The starting design is a 93-residue helical minibinder that rests its third and fourth helices against a largely beta-strand surface of a Sphingomonas gene transfer agent protein.

Target sequence: MSGGGSDPATALQAALVAAVGTVVTTFDAPPVRAALPHAVVEDAVLARWGGAGIDGREGRVRIMLHDAGERPVRLRTLAAQVEEAIAALSGAIDGGWRVVALRLVRTRIVKSGGGDRWAATGEFAVKIYREI

Starting binder: MSEKEKTIEVLEKLKKIAGKFAKDPAGQSQKDREEYKRLIAEVKEALPNDPAFLNFGKEAEKSLSGSDKELRSSSKDLYLFSIDKIEKLKKEL

The two are predicted to dock like this:
């Protein structure tokens, strides 16, 4: 078993849960039952990145936000706050990994299911590294 | 020259000097330490609303009064940040 803190995707997910958690209740997997609003940090899709002396990864991660309302006004506010919290995430995270880029690439808001439910998907590009 | 091109120019300079400190923090002159501080301040003016730069720049500036290990680490962060930011800005031209 790879160590939870030394695996780059796990370290990144934990950091994202903590950062997004300053804004809204945040989970690392879809919850069975949760109050609205809440966020879910999906697993990152990472590939090798870097060169000599750099053990790096680059890729994408998705943050899902869920809310209710006749119009998604609060959800839009939360999405902006989440983007801001994520953009401030830089430097050291678990396992010796360091975040050097984390930028919103795409966002989408859709009506999700019956009633007045809304979801926002934020896709972020990420680059992290660890010293060899 | 556009604002974006001016930002790229100053980031290129910051990248170069951050790379020097990342490789050999103890071997850099006082002149280079002063230039590093100056370039950090100049990029802060060019990127006043970039939270990652504000964090990396602050840590690098603080580490100039810290240990060689701290200076090496903060400089490598800033070096890699600069590379990524330059790439992004060039794609937007």
């Amino acid at each position: 078993m790879s160590g939870g803190g030394s695996d780059p995707a796990t370290a990144l997910q934990a950091a994202l849960v903590a950062a997004v958690g300053t804004v809204v209740t945040t989970f690392d997997a879809p919850p069975v039952r949760a109050a609205l609003p809440h966020a879910v940090v999906e697993d990152a899709v990472l590939a090798r990145w870097g060169g000599a002396g750099i053990d790096g990864r680059e890729g994408r991660v998705r943050i899902m936000l869920h809310d209710a309302g006749e119009r998604p006004v609060r959800l839009r506010t939360l999405a902006a706050q989440v983007e801001e919290a994520i953009a401030a995430l830089s430097g050291a995270i678990d396992g010796g990994w360091r975040v050097v880029a984390l930028r919103l690439v795409r966002t989408r808001i859709v009506k999700s299911g019956g009633g007045d439910r809304w979801a926002a998907t934020g896709e972020f590009a990420v680059k992290i590294y660890r010293e060899i | 020259m556009s604002e974006k091109e001016k930002t790229i120019e100053v980031l290129e300079k910051l990248k170069k000097i951050a790379g020097k400190f990342a490789k050999d923090p103890a071997g850099q002159s006082q002149k280079d330490r002063e230039e590093y501080k100056r370039l950090i301040a100049e990029v802060k003016e060019a990127l006043p609303n970039d939270p990652a730069f504000l964090n990396f720049g602050k840590e690098a500036e603080k580490s100039l009064s810290g240990s060689d290990k701290e200076l090496r680490s903060s400089s490598k962060d800033l070096y890699l940040f600069s590379i990524d930011k330059i790439e992004k800005l060039k794609k937007e031209l």

On binder helix 3, Phe56 lies against target Ser90 and Val100. On helix 4, Leu80 meets a hydrophobic patch, flanked by salt bridges from Asp77 to target Arg98 and from Asp84 and Glu87 to target Lys127. Every structure here, like every gain, loss or tie, is computed rather than measured. Each variant is made from and compared with the template, the best design so far.

How does the variant with Ser73 to Arg and Asp77 to Ser stack up against the template?

Prediction: Behind it. In the template, Ser73 only grazes the target, while Asp77 pairs with target Arg98 and hydrogen-bonds to target Tyr129. The variant cannot be placed reliably. Losing the carboxylate may be costly, but this comparison cannot separate the two mutations.

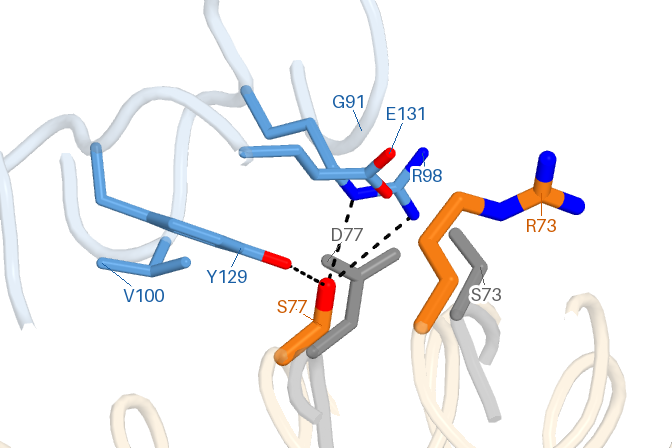
Ser73 to Arg and Asp77 to Ser near target Arg98 and Tyr129, with old side chains gray, new ones orange and target residues blue. Dashes in these pictures mark polar contacts in a single prediction; the text goes by what most predictions agree on, which may be fewer bonds.

Does Phe56 to Ser make the binder less effective?

Prediction: Yes, less effective. No dependable binding geometry emerges. A small, polar serine probably cannot replace the ring's packing against target Ser90 and Val100.

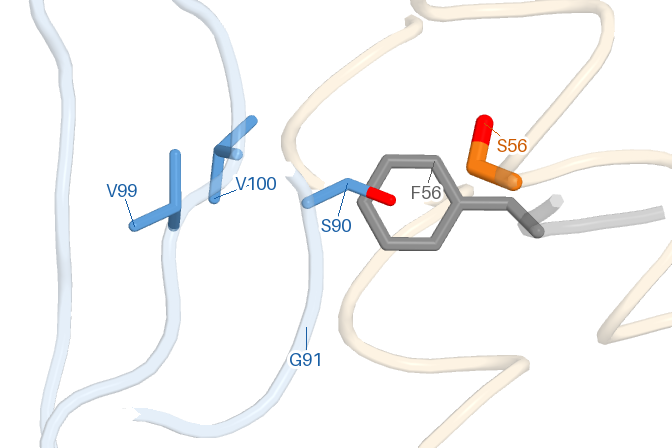
Phe56 to Ser beside target Ser90 and Val100.

Is binding enhanced by Leu80 to Tyr?

Prediction: No, essentially unaltered. Tyrosine keeps leucine's contacts with target Trp49, Val100 and Tyr129 and adds Ile54, while binder Lys76 loses its hydrogen bond to the backbone of target Gly53. These changes may cancel, and the template keeps leucine.

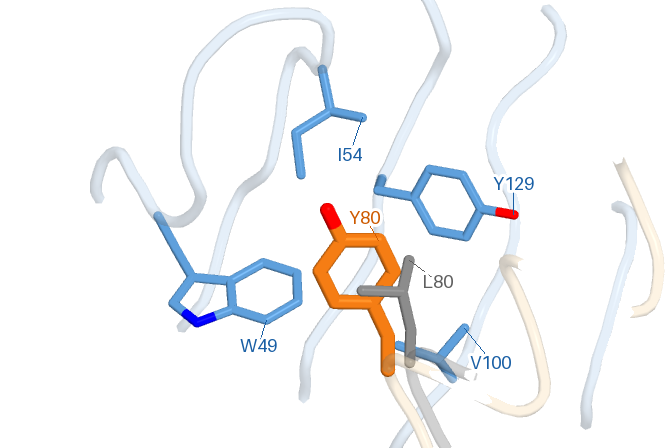
Leu80 to Tyr among target Trp49, Ile54, Val100 and Tyr129.

Should I expect Ala52 to Ser with Phe56 to Trp to boost binding?

Prediction: No, expect a decline. The template's Ala52 just brushes target Ala87 and Ser90, whereas Phe56 packs against the surface. Tryptophan may be too bulky there, but the variant's placement is uncertain and either mutation could be responsible.

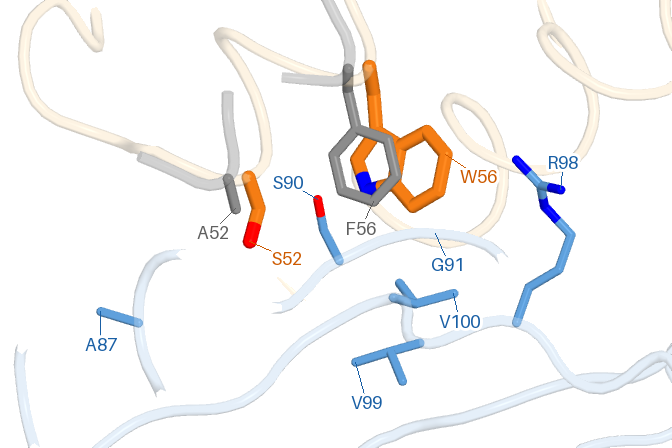
Ala52 to Ser and Phe56 to Trp near target Ala87, Ser90 and Val100.

Is the Lys76 to Glu variant better than, worse than or the same as the template?

Prediction: Worse. Lysine lies against target Tyr129 and hydrogen-bonds to the target backbone at Gly53. Glutamate cannot donate that bond and may repel nearby target Glu131, though there is no trustworthy model of its contacts.

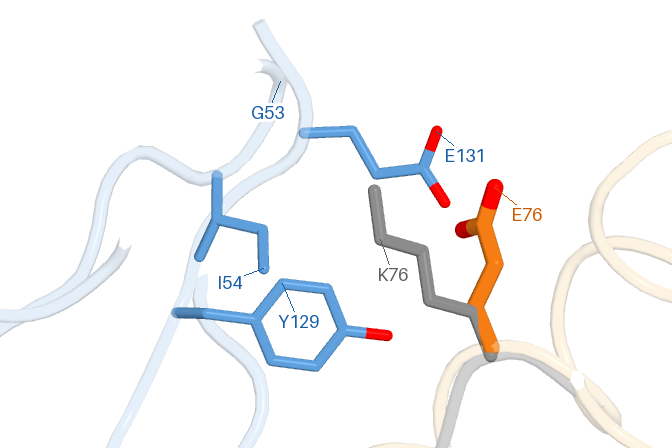
Lys76 to Glu, laid onto the template's pose, near target Gly53, Tyr129 and Glu131.

How does the Ser73 to Arg variant bind compared with the template?

Prediction: Much more tightly. Serine hardly reaches target Arg98, while arginine packs along it. The added contact may outweigh both their like charges and the loss of binder Lys76's bond to target Gly53, though it does not fully explain so large a gain. Arg73 joins the template, and the earlier paired loss now points to Asp77 to Ser.

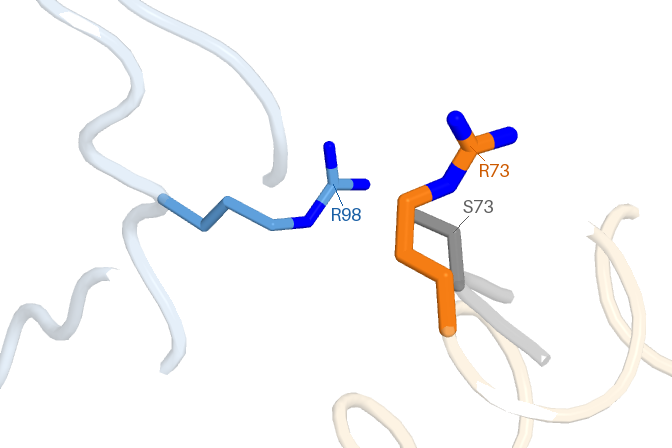
Ser73 to Arg beside target Arg98.

How does Lys76 to Leu measure up against the template?

Prediction: Far ahead of it. In this template, lysine contacts target Tyr129 and forms a salt bridge with target Glu131. Leucine gives up the charge pairing but packs against both residues and target Ile54, suggesting that this site prefers a compact hydrophobic group. Leu76 is carried forward.

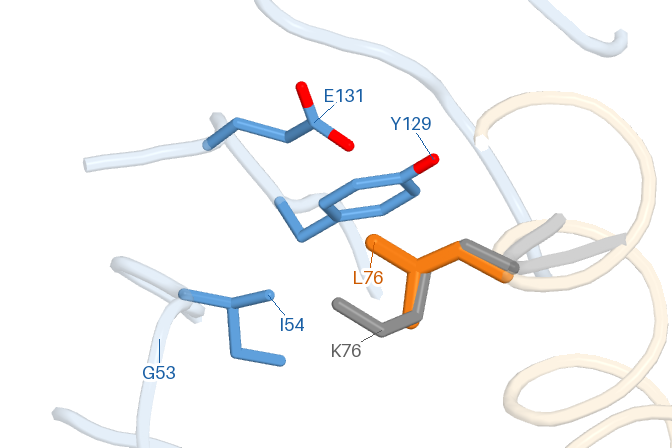
Lys76 to Leu among target Ile54, Tyr129 and Glu131.

Do Leu76 to Tyr and Lys88 to Asn render the binder less effective?

Prediction: Yes, far less effective. Tyrosine retains target Ile54 and Tyr129 but loses leucine's packing against target Glu131. Asparagine keeps lysine's contact with target Arg103 and adds a hydrogen bond to it. The pair alone does not reveal which mutation does the damage.

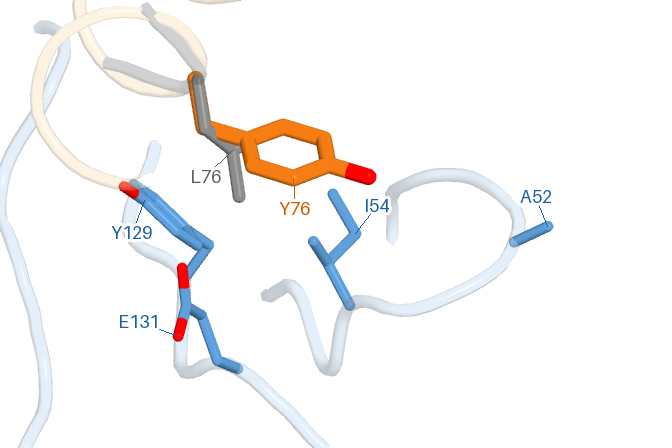
Leu76 to Tyr near target Ile54, Tyr129 and Glu131.

Does Ala52 to Glu enhance binding?

Prediction: No, it is greatly diminished. Alanine only skims the target, whereas glutamate reaches target Ala101 and hydrogen-bonds to the backbone of target Leu102. Binder Lys88 also comes close to the like charge of target Arg103. That repulsion, or the cost of partly burying a carboxylate, may outweigh the new contacts.

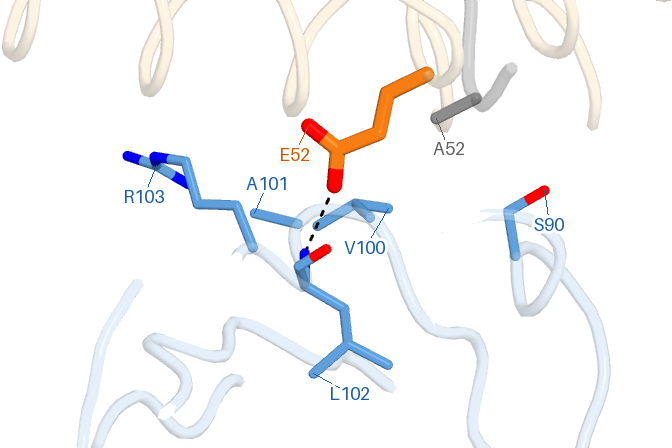
Ala52 to Glu near target Ala101, Leu102 and Arg103.

Should I expect a boost from Arg73 to Lys with Asp77 to Glu?

Prediction: No, expect a steep decline. Both template residues lie against target Arg98, and the variant finds no convincing position on the target. Since both charges are preserved, side-chain length and shape probably matter at one or both sites.

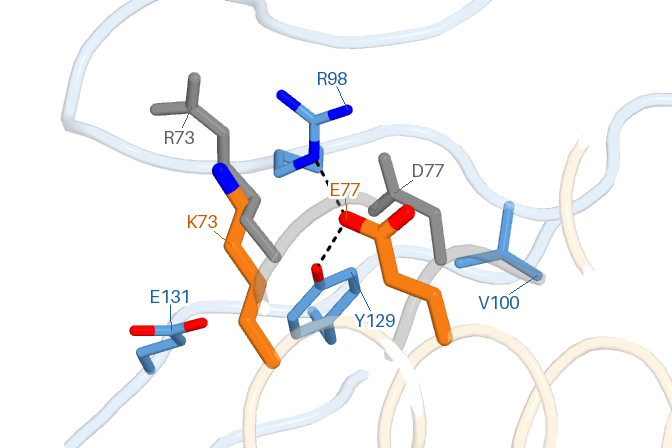
Arg73 to Lys and Asp77 to Glu near target Arg98 and Tyr129.

Is Leu76 to Tyr on its own better, worse or the same for binding?

Prediction: Far worse. Leucine's packing against target Ile54, Tyr129 and Glu131 gives way to glancing contacts, suggesting that the larger ring fits poorly. This mutation could therefore account for the earlier loss alongside Lys88 to Asn.

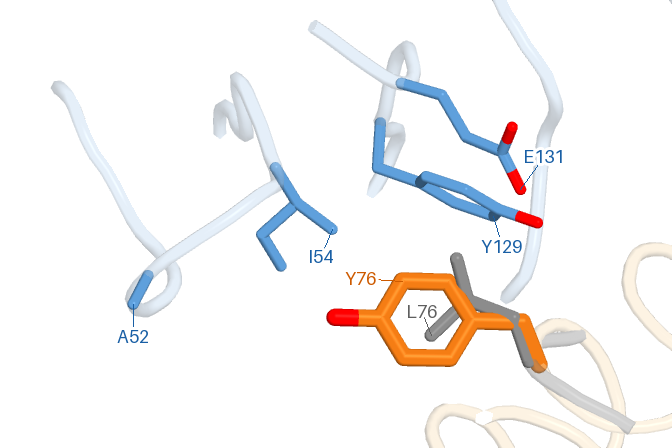
Leu76 to Tyr beside the target's Ala52, Ile54, Tyr129 and Glu131.

Compared with the template, how does the variant with Leu80 to Tyr and Ile83 to Glu bind?

Prediction: More tightly. Tyr80 keeps leucine's packing against target Trp49, Ile54 and Val100, but not Tyr129, to which binder Arg73 gains a backbone hydrogen bond. Glu83 brushes target Trp49, where isoleucine makes no consistent contact. Tyr80 alone is neutral in the starting design, so the gain may reflect Glu83, the pairing or the changed surroundings. Both mutations enter the template.

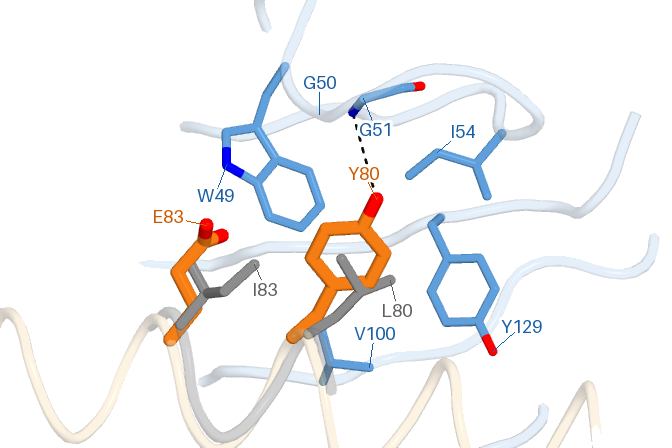
Leu80 to Tyr and Ile83 to Glu near target Trp49, Ile54 and Val100.

How does Lys88 to Trp stack up against the template?

Prediction: Roughly level. Tryptophan keeps the contact with target Arg103 and adds target Val105. Target Tyr129 gains packing from binder Tyr80 but loses its bond with binder Arg73, and binder Lys85 nears the like-charged target Arg103. The trades appear to balance, and Lys88 stays.

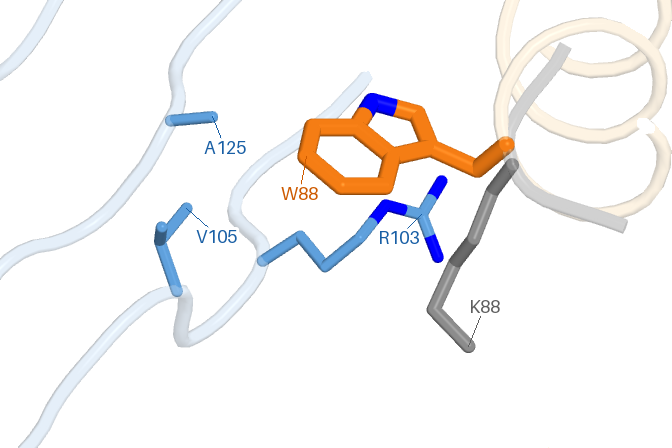
Lys88 to Trp beside target Arg103 and Val105.

Does Tyr80 to Trp make the binder less effective?

Prediction: Yes, less effective. Tryptophan still meets target Trp49, Ile54 and Val100, and extends to target Gly50 and Gly51. The contacts do not explain the loss, although the larger ring may crowd the target backbone.

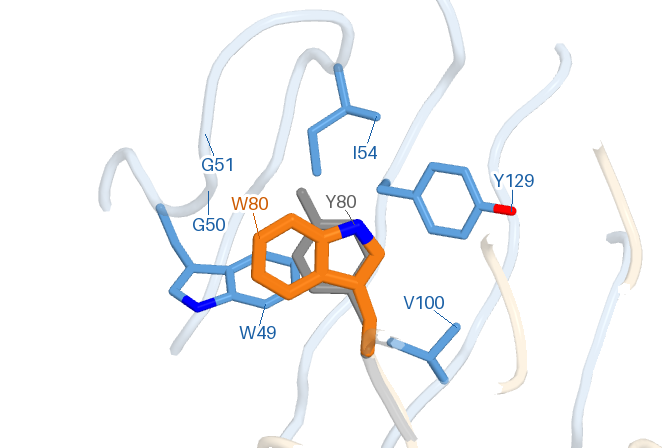
Tyr80 to Trp among target Trp49, Gly50, Gly51, Ile54 and Val100.

Is binding enhanced by Ala52 to Ile with Arg73 to Phe?

Prediction: No, sharply diminished. Isoleucine turns alanine's light contact with target Ser90 into packing. Phenylalanine lies against target Arg98 and Glu131, but the backbone hydrogen bond to target Tyr129 disappears, and binder Lys88 approaches the positive charge of target Arg103. Either mutation could drive the loss.

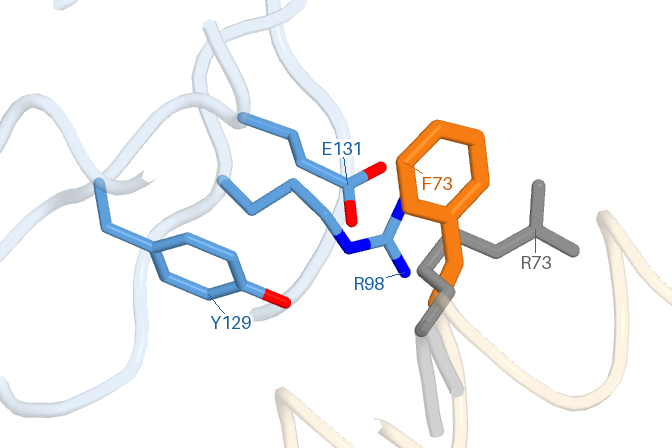
Arg73 to Phe near target Arg98, Tyr129 and Glu131.

Should I expect Asp84 to Val to boost binding?

Prediction: No, expect a large decline. Aspartate forms salt bridges with target Arg103 and Lys127. Valine still packs against target Ala101 and Lys127 and adds Trp49, but it cannot pair with either charge, which probably explains the drop.

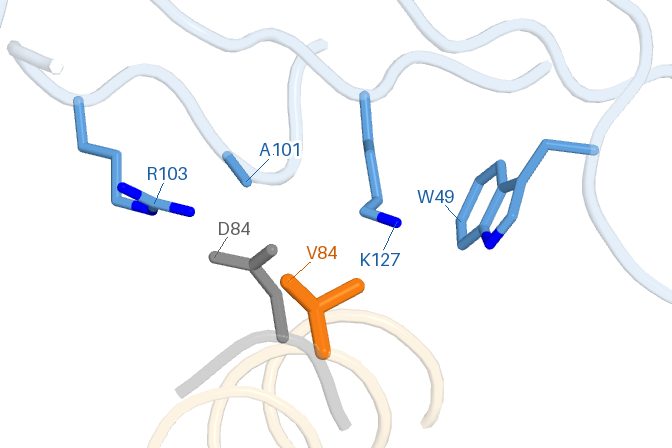
Asp84 to Val among target Trp49, Ala101, Arg103 and Lys127.

The best design overall carries Ser73 to Arg, Lys76 to Leu, Leu80 to Tyr and Ile83 to Glu. It is predicted to bind far better than the starting design, with a confidently modelled interface.

Final binder: MSEKEKTIEVLEKLKKIAGKFAKDPAGQSQKDREEYKRLIAEVKEALPNDPAFLNFGKEAEKSLSGSDKELRRSSLDLYYFSEDKIEKLKKEL

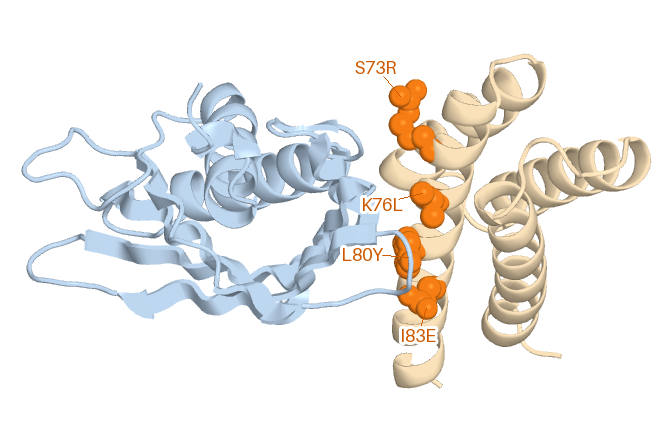
The final complex, with the target pale blue, the binder pale orange and side chains that differ from the start as orange spheres.

Against this target, the predictions favor a hydrophobic center of well-sized side chains: phenylalanine at binder position 56 against target Ser90 and Val100, leucine at 76 against target Ile54 and Tyr129, and tyrosine or leucine at 80 against target Trp49, with the best result pairing Tyr80 with Glu83. Around that center, they favor Arg73 and Asp77 at target Arg98, Asp84 between target Arg103 and Lys127, and a small alanine at binder position 52. Position 88 accepts lysine or tryptophan.

They argue against serine at binder position 56, glutamate at 52 or 76, tyrosine at 76, tryptophan at 80, and replacing Asp84 or, less certainly, Asp77. Extra contacts alone do not ensure better predicted binding, and fit and charge pairing appear to count for more.